User: What surface does this 83-residue minibinder cover on its target, Ala-tRNA(Pro) hydrolase from Clostridia?

Target sequence: MEEKELKVYEFLEKLDISYKRYEHVPVATIADIEEQVKDLEVIHFKNIFLRNSKGDKHYLVLIDSSKKANTKALAKEIGSTRLSFASDDRLAKYLGLEPGAVSPTGLINDKHKEVEVLVDKDLASQEKVTLHPNVNTASITINYKELQRFLEWCGNKIQYIEIP

Starting binder: SVARIGQKFLNVTYRYAYEDEEKAAREAMRTLKEIVKEAAKRGKDRRRYERIVDELIKRLRDDPGTFQEVIRRALRMLREIEQ

Modelled complex:
Amino acid sequence: MEEKELKVYEFLEKLDISYKRYEHVPVATIADIEEQVKDLEVIHFKNIFLRNSKGDKHYLVLIDSSKKANTKALAKEIGSTRLSFASDDRLAKYLGLEPGAVSPTGLINDKHKEVEVLVDKDLASQEKVTLHPNVNTASITINYKELQRFLEWCGNKIQYIEIP
Amino acid sequence: SVARIGQKFLNVTYRYAYEDEEKAAREAMRTLKEIVKEAAKRGKDRRRYERIVDELIKRLRDDPGTFQEVIRRALRMLREIEQ
Repeated sequence: MEEKELKVYEFLEKLDISYKRYEHVPVATIADIEEQVKDLEVIHFKNIFLRNSKGDKHYLVLIDSSKKANTKALAKEIGSTRLSFASDDRLAKYLGLEPGAVSPTGLINDKHKEVEVLVDKDLASQEKVTLHPNVNTASITINYKELQRFLEWCGNKIQYIEIP
Repeated sequence: SVARIGQKFLNVTYRYAYEDEEKAAREAMRTLKEIVKEAAKRGKDRRRYERIVDELIKRLRDDPGTFQEVIRRALRMLREIEQ
């Protein structure tokens, strides 16, 4: 198990947060890839990493999977200049994550609390959420209320917003 | 190789599902073009795969809601090329 993943479990366990881990099957054939693609069709929420136009502000947006991120509407809602998707380099720098593994658990790597968190209020209708534990070789399921406890413990600025 | 291209399609599917649908669609379009190159490398009918890939790129550009169907067809093509 990678050190990035182990650190996630250390934090969750310190907070007494229960989780269920699902390990993804290593892909050796096209048939195996087809099976994993089918499984991904039912994901419940998205993790979107944005930056403002100057590039000095970064936002992790947690949004219901049925919605599309409208960066223009988000910028208006939070009073930001134009928002765009942050580069892979910024993802690594601020959250210690690679593309395909974006997750709120990356906030444990944001030692200076530079990333602001925007949470779709509609996520509260989900009892459980599934997310990556800083790697894309596994998923974990936790209660939405436990995700809230985790976010609050991280100490980053959090806004619960209406995402249209 | 077929496996490497297949892994790229899995990676863009993760991005589509968890992160950024538009960026995933653009990466998928680039990866689709690699199928044509791989088919040619394997001595398959390059023009046939090129026509299919051009159609899939157009569908994905015109309607992002076709992403999952496009990926499934792409993986089927890779399986054909592998045989």

Expert: Binder helices 1 and 4 cover a helical stretch of the target, where hydrophobic Ile30, Ile33, Val37 and Leu40 lie beside acidic Glu34 and Glu41. The end of helix 1 and start of helix 2 reach target Lys46, Asn47 and the loop around Gly100. All structures and effects here come from comparing computed predictions, not from measurement. The best design so far is called the reference.

User: Binder Glu19 hydrogen-bonds to the backbone of target Gly100, Ala101 and Val102, and binder Ile71 rests on target Val37. Which binds more tightly, the reference or a mutant with glutamate 19 to glutamine and isoleucine 71 to proline?

Expert: The reference is predicted to. The mutant has no reliable placement. Proline may disrupt helix 4, and neutral glutamine may hold backbone amides less well, but their effects cannot be separated.

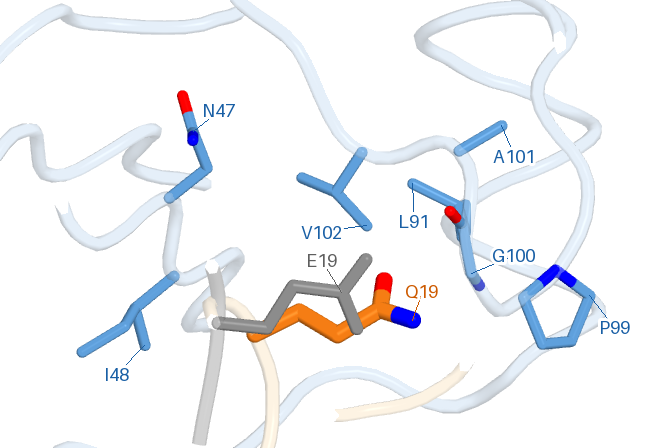
Glutamate 19 to glutamine, with the old side chain gray, the new one orange, and target residues including Gly100, Ala101 and Val102 blue. These views use one predicted model apiece and draw its polar contacts as dashes; the text goes by what most predictions agree on, which may be fewer bonds.

User: Binder Gln68 lies against target Glu41. Does glutamine 68 to arginine tighten binding?

Expert: No, predicted binding is essentially unchanged, so glutamine stays. Arginine also meets Glu41, but forms no salt bridge despite the opposite charges.

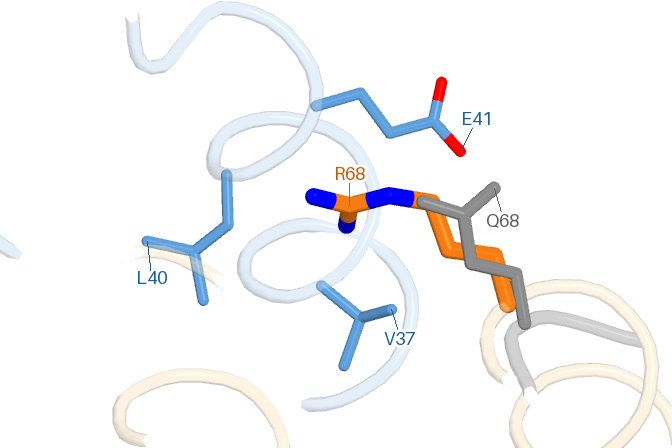
Glutamine 68 to arginine, near target Val37, Leu40 and Glu41.

User: Binder loop residue Asp20 grazes target Phe85, while Leu75 in helix 4 sits among target Ile33, Glu34 and Val37. Where does aspartate 20 to leucine with leucine 75 to isoleucine land?

Expert: Below the reference in the predictions, with no dependable bound arrangement. Isoleucine's branching near the backbone may fit poorly, or the loop may need aspartate.

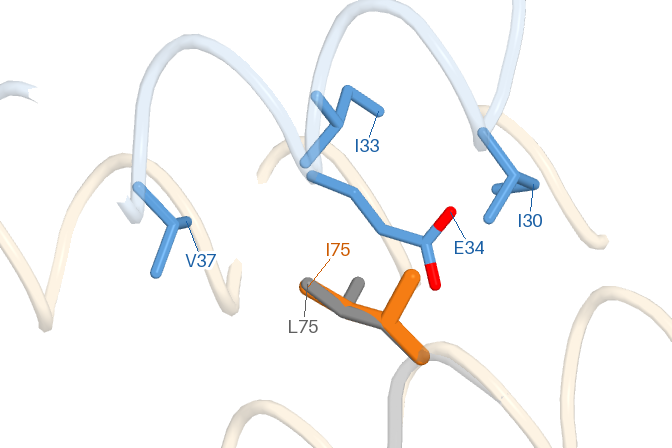
Leucine 75 to isoleucine, overlaid on the reference pose near target Ile33, Glu34 and Val37.

User: Binder Tyr18 touches target Ile43 and His132 and shares a backbone hydrogen bond with Asn47. Does tyrosine 18 to asparagine raise, lower or preserve binding?

Expert: It preserves predicted binding, and is not adopted. The ring's contacts vanish, as does binder Glu21's packing against target Lys46. The backbone bond survives, which may explain the tolerance.

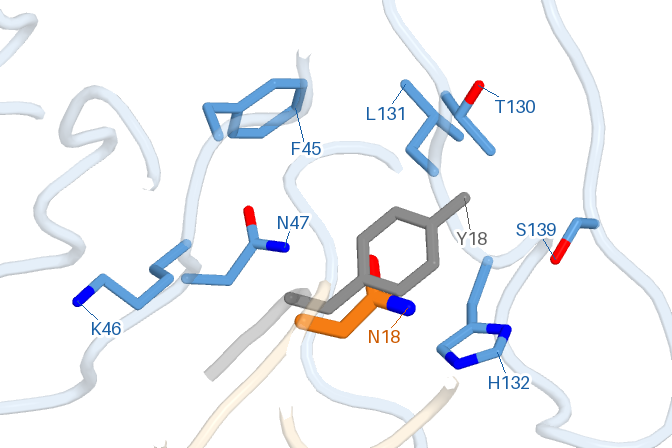
Tyrosine 18 to asparagine, near target Lys46, Asn47 and His132.

User: Binder Arg15 in helix 1 and Glu82 in helix 4 only brush target Pro99 and Ile30, respectively. Is arginine 15 to aspartate with glutamate 82 to tryptophan favorable?

Expert: No, it is predicted to be unfavorable, and the mutant's position is uncertain. Such faint original contacts do not explain the loss.

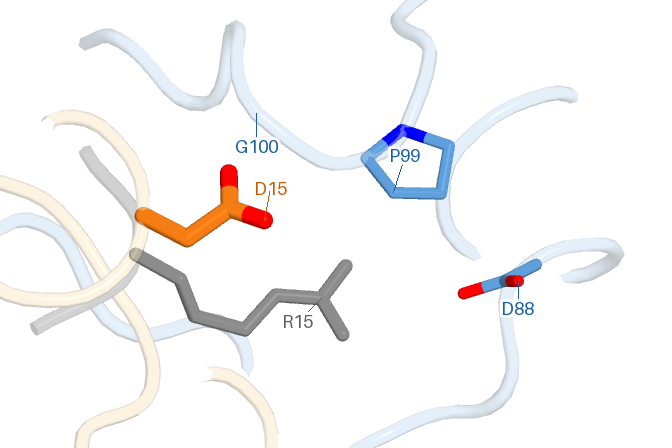
Arginine 15 to aspartate, near target Asp88, Pro99 and Gly100.

User: Binder Arg79 in helix 4 forms a salt bridge with target Glu34. Is arginine 79 to tryptophan a help, a hindrance or neither?

Expert: A large hindrance to predicted binding. No convincing complex emerges, plausibly because a bulky neutral ring cannot replace the charge pair.

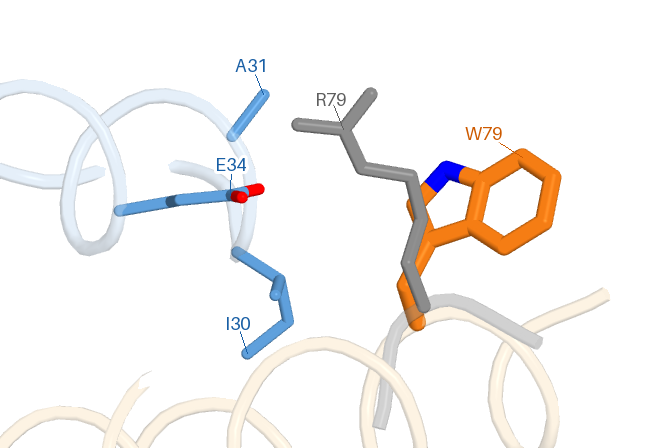
Arginine 79 to tryptophan, near target Ile30, Ala31 and Glu34.

User: Binder Arg15 hardly reaches target Pro99. Compare arginine 15 to tyrosine with the reference: which binds more tightly?

Expert: The mutant is predicted to, and it becomes the reference. Tyrosine lies against target Pro99 and Gly100, whose ring and exposed backbone probably suit a flat aromatic partner.

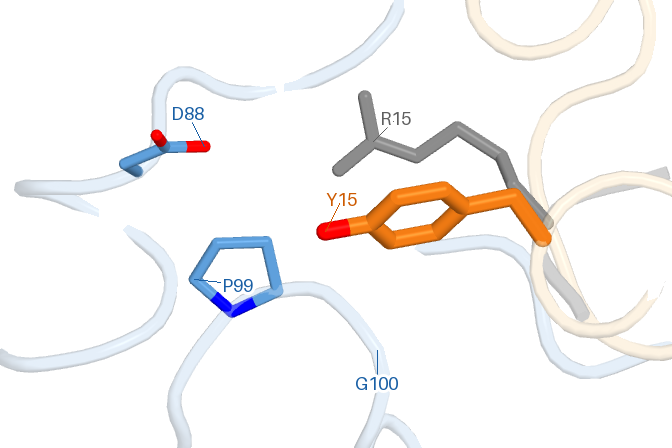
Arginine 15 to tyrosine, near target Asp88, Pro99 and Gly100.

User: Binder Tyr14 in helix 1 nestles against target His24, Leu40 and His132. Does tyrosine 14 to asparagine strengthen binding?

Expert: No, predicted binding is weaker. Asparagine keeps Leu40 and hydrogen-bonds to target His132 and the Asn136 backbone, but loses His24. Among other shifts, binder Tyr15 leaves target Pro99, and binder Tyr18 leaves target Ile43 and Thr130. The new bonds apparently cannot repay the lost packing.

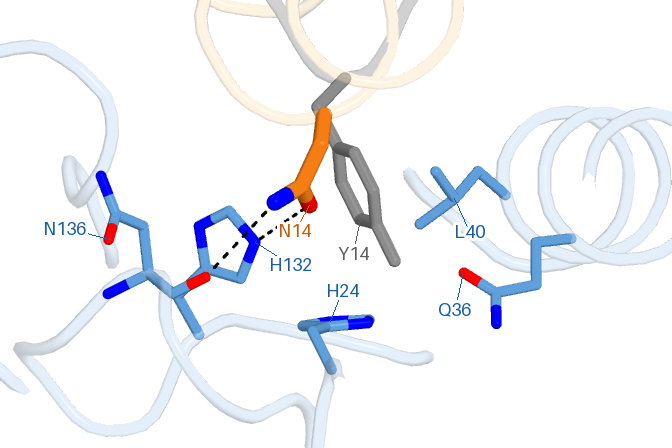
Tyrosine 14 to asparagine, near target His24, Leu40, His132 and Asn136.

User: Binder Gln68 still meets target Glu41. Where does glutamine 68 to arginine land now that the reference carries Tyr15?

Expert: Below it in predicted binding. Arginine only skims target Leu40 and Glu41. It forms a salt bridge in neither background, and here the reduced contact may add a cost.

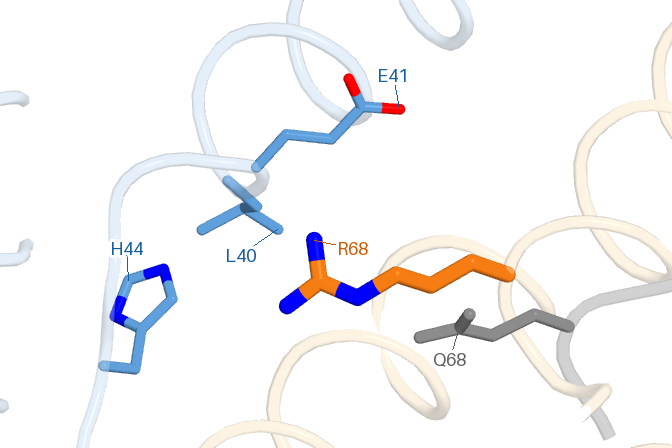
Glutamine 68 to arginine, near target Leu40, Glu41 and His44.

User: Binder Tyr15 covers target Pro99 and Gly100. Does tyrosine 15 to methionine raise, lower or preserve binding?

Expert: It lowers predicted binding. Methionine finds no lasting contact, suggesting that this loop prefers a ring to a flexible chain, even a hydrophobic one.

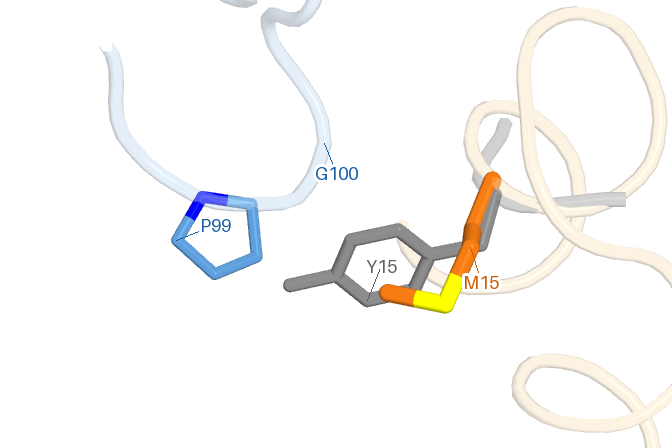
Tyrosine 15 to methionine, near target Pro99 and Gly100.

User: Binder Ala17, late in helix 1, lightly touches target Leu40, Ile43, Phe45, Lys46 and Ser65, and binder Gln68 meets target Glu41. Is alanine 17 to arginine with glutamine 68 to arginine favorable?

Expert: No, the prediction is unfavorable. Binder Arg68 contacts Glu41, which Arg17 merely grazes. Binder Thr13 loses target Val37, and binder Tyr18 loses target Thr130 and His132. Position 17 may be crowded, but the mutation at 68 already hurts this reference alone.

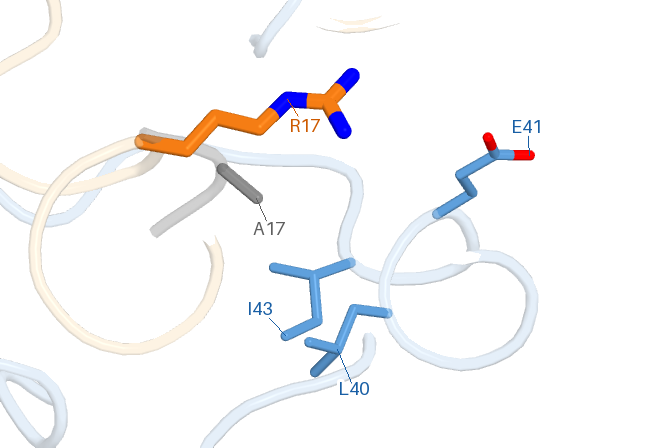
Alanine 17 to arginine, near target Leu40, Glu41 and Ile43.

User: Binder Tyr14 contacts target His24, Leu40 and His132, and binder Leu75 contacts target Ile33, Glu34 and Val37. What is the verdict on tyrosine 14 to glutamate with leucine 75 to phenylalanine?

Expert: A major hindrance, as modelled. Glutamate still reaches the same partners and phenylalanine adds target Ile30, but binder Thr13 and Tyr18 again lose packing. The larger ring may displace the helices, or negative charge may suit position 14 poorly.

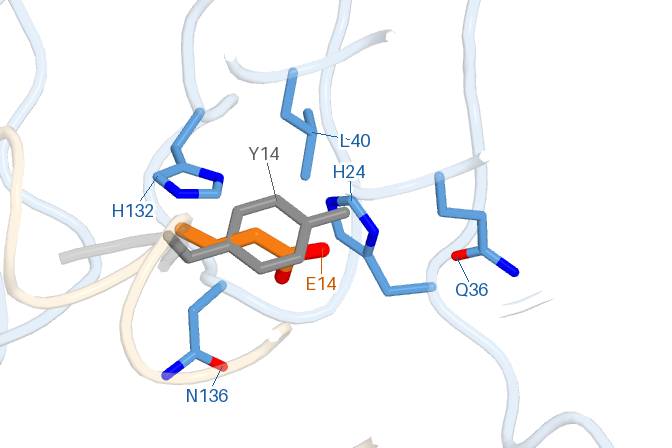
Tyrosine 14 to glutamate, near target His24, Leu40 and His132.

User: Binder Tyr18 engages target Ile43, Asn47, Thr130 and His132, and binder Asp20 now rests on target Phe85. Which binds more tightly, the reference or tyrosine 18 to glutamate with aspartate 20 to alanine?

Expert: The reference, by a wide predicted margin. The mutant cannot be placed with confidence. Burying a charge at 18 or shortening the side chain at 20 could be responsible.

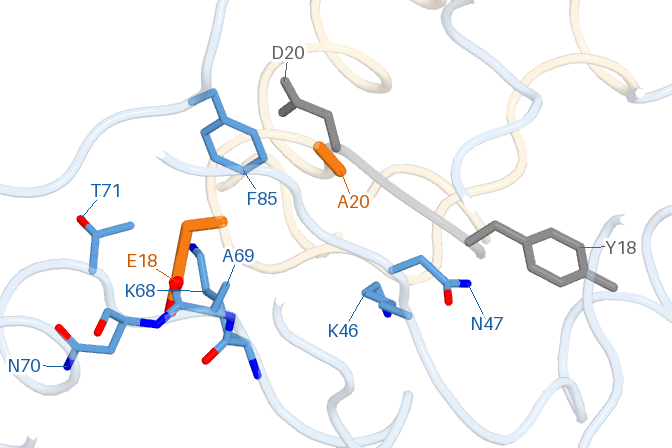
Tyrosine 18 to glutamate and aspartate 20 to alanine, overlaid on the reference pose near target Lys46, Asn47 and Phe85.

User: Binder Ala3, early in helix 1, brushes target Ala28 and Ile33, while binder Tyr14 meets target His24, Leu40 and His132. Does alanine 3 to leucine with tyrosine 14 to arginine tighten binding?

Expert: Yes, predicted binding is far tighter, and both mutations join the reference. Leucine reaches target Ala28 and Thr29, and arginine keeps the tyrosine's packing partners. Leucine may fill spare room while arginine supplies length and positive charge near an acidic surface, but neither can be credited alone.

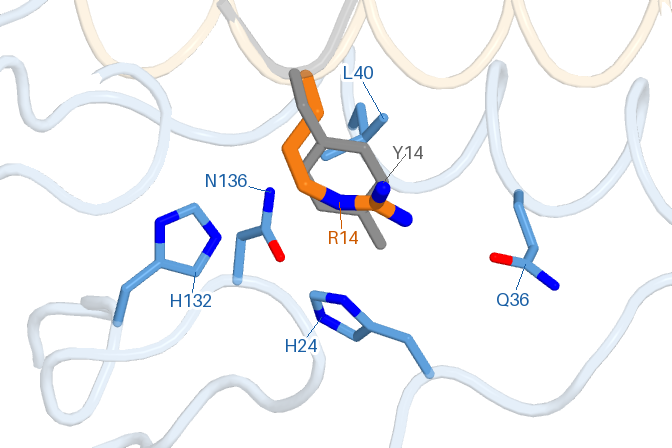
Tyrosine 14 to arginine, near target His24, Leu40 and His132.

User: Binder Asp20 leans on target Phe85. Where does aspartate 20 to leucine land by itself?

Expert: Far below the reference in predicted binding. Leucine still touches Phe85 and binder Arg14 gains a hydrogen bond to target Gln36, but the backbone of binder Ala17 loses its bond to target Lys46. Aspartate often stabilizes turns and helix starts, so it may shape this loop.

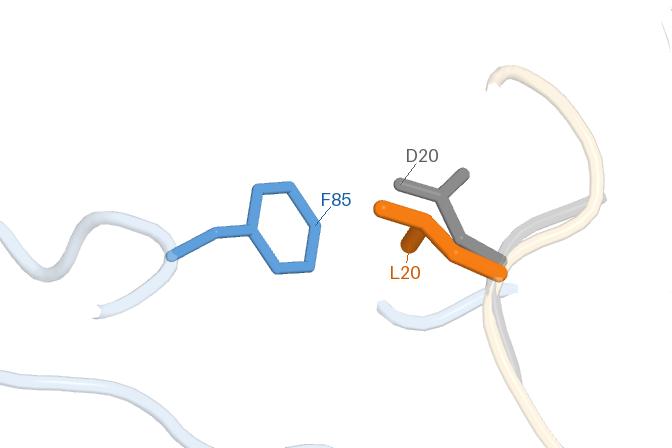
Aspartate 20 to leucine, beside target Phe85.

User: Binder Glu21 in helix 2 forms a salt bridge with target Lys46. Does glutamate 21 to tyrosine raise, lower or preserve binding?

Expert: It lowers predicted binding sharply. Tyrosine makes no stable contact, and binder Arg14 trades packing against target His132 for a hydrogen bond to Gln36. The lost charge pair is the likely cause.

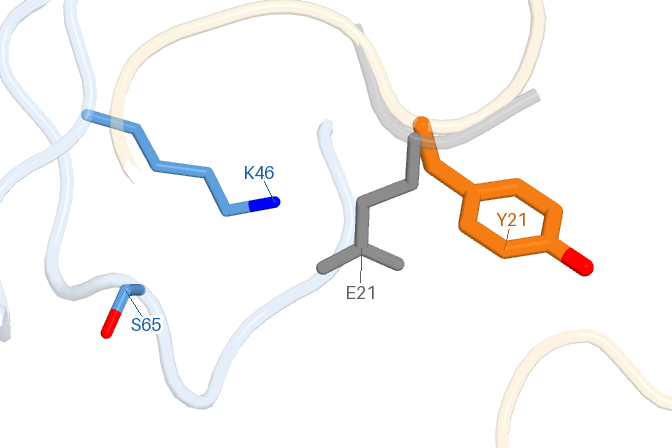
Glutamate 21 to tyrosine, near target Lys46 and Ser65.

User: Binder Tyr18 sits against target Ile43, Thr130 and His132, and binder Gln68 against target Glu41. Is tyrosine 18 to tryptophan with glutamine 68 to arginine favorable?

Expert: No, it is predicted to be strongly unfavorable. Tryptophan keeps the backbone bond to target Asn47 but shifts onto Leu40, His44, Phe45, Lys46 and Ser65. Binder Arg68 keeps Glu41 yet nears the target's positive Lys46, and binder Arg14 again trades target His132 for Gln36. Both the relocated ring and charge repulsion may contribute.

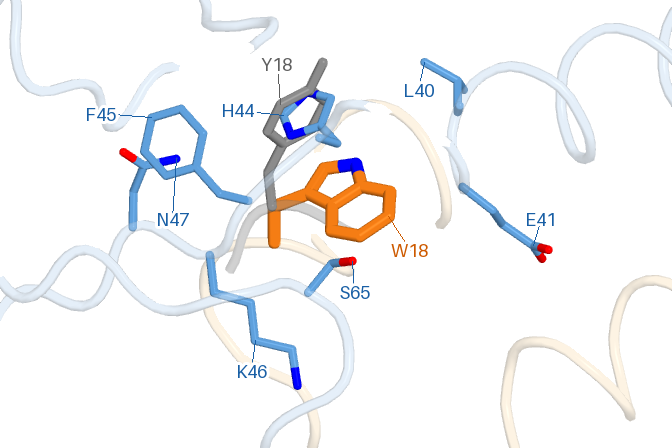
Tyrosine 18 to tryptophan, near target His44, Phe45, Lys46 and Asn47.

User: Which design is best overall?

Expert: The one carrying alanine 3 to leucine, tyrosine 14 to arginine and arginine 15 to tyrosine, which is predicted to bind far better than the start, with a confidently modelled interface.

Final binder: SVLRIGQKFLNVTRYYAYEDEEKAAREAMRTLKEIVKEAAKRGKDRRRYERIVDELIKRLRDDPGTFQEVIRRALRMLREIEQ

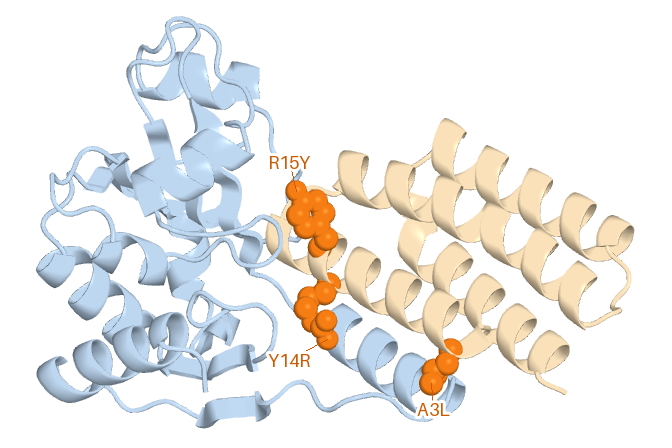
The final complex, with the target pale blue, the binder pale orange and the side chains that differ from the start as orange spheres.

User: What does this target want from a binder?

Expert: On helix 1, the predictions favor an aromatic ring at 15 against target Pro99 and Gly100. They also favor leucine at 3 together with arginine at 14, the first by target Ala28 and Thr29, the second among His24, Leu40 and His132. Binder Tyr18 bonds through its backbone to target Asn47; asparagine is tolerated there in the starting design, while glutamate and tryptophan fare badly in double mutants.

They favor keeping the binder's acidic run: Glu19 at the target's Gly100 loop, Asp20 by target Phe85 and Glu21 paired with target Lys46. On helix 4, aliphatic Ile71 and Leu75 cover target Val37, and binder Arg79 pairs with target Glu34. The evidence at binder positions 19, 71 and 75 comes only from double mutants.

The predictions argue against replacing the salt bridges at 21 and 79 with aromatic rings, shortening position 14 to asparagine, or putting leucine at 20. Arginine at 68 is neutral at best, despite the acidic target residue beside it.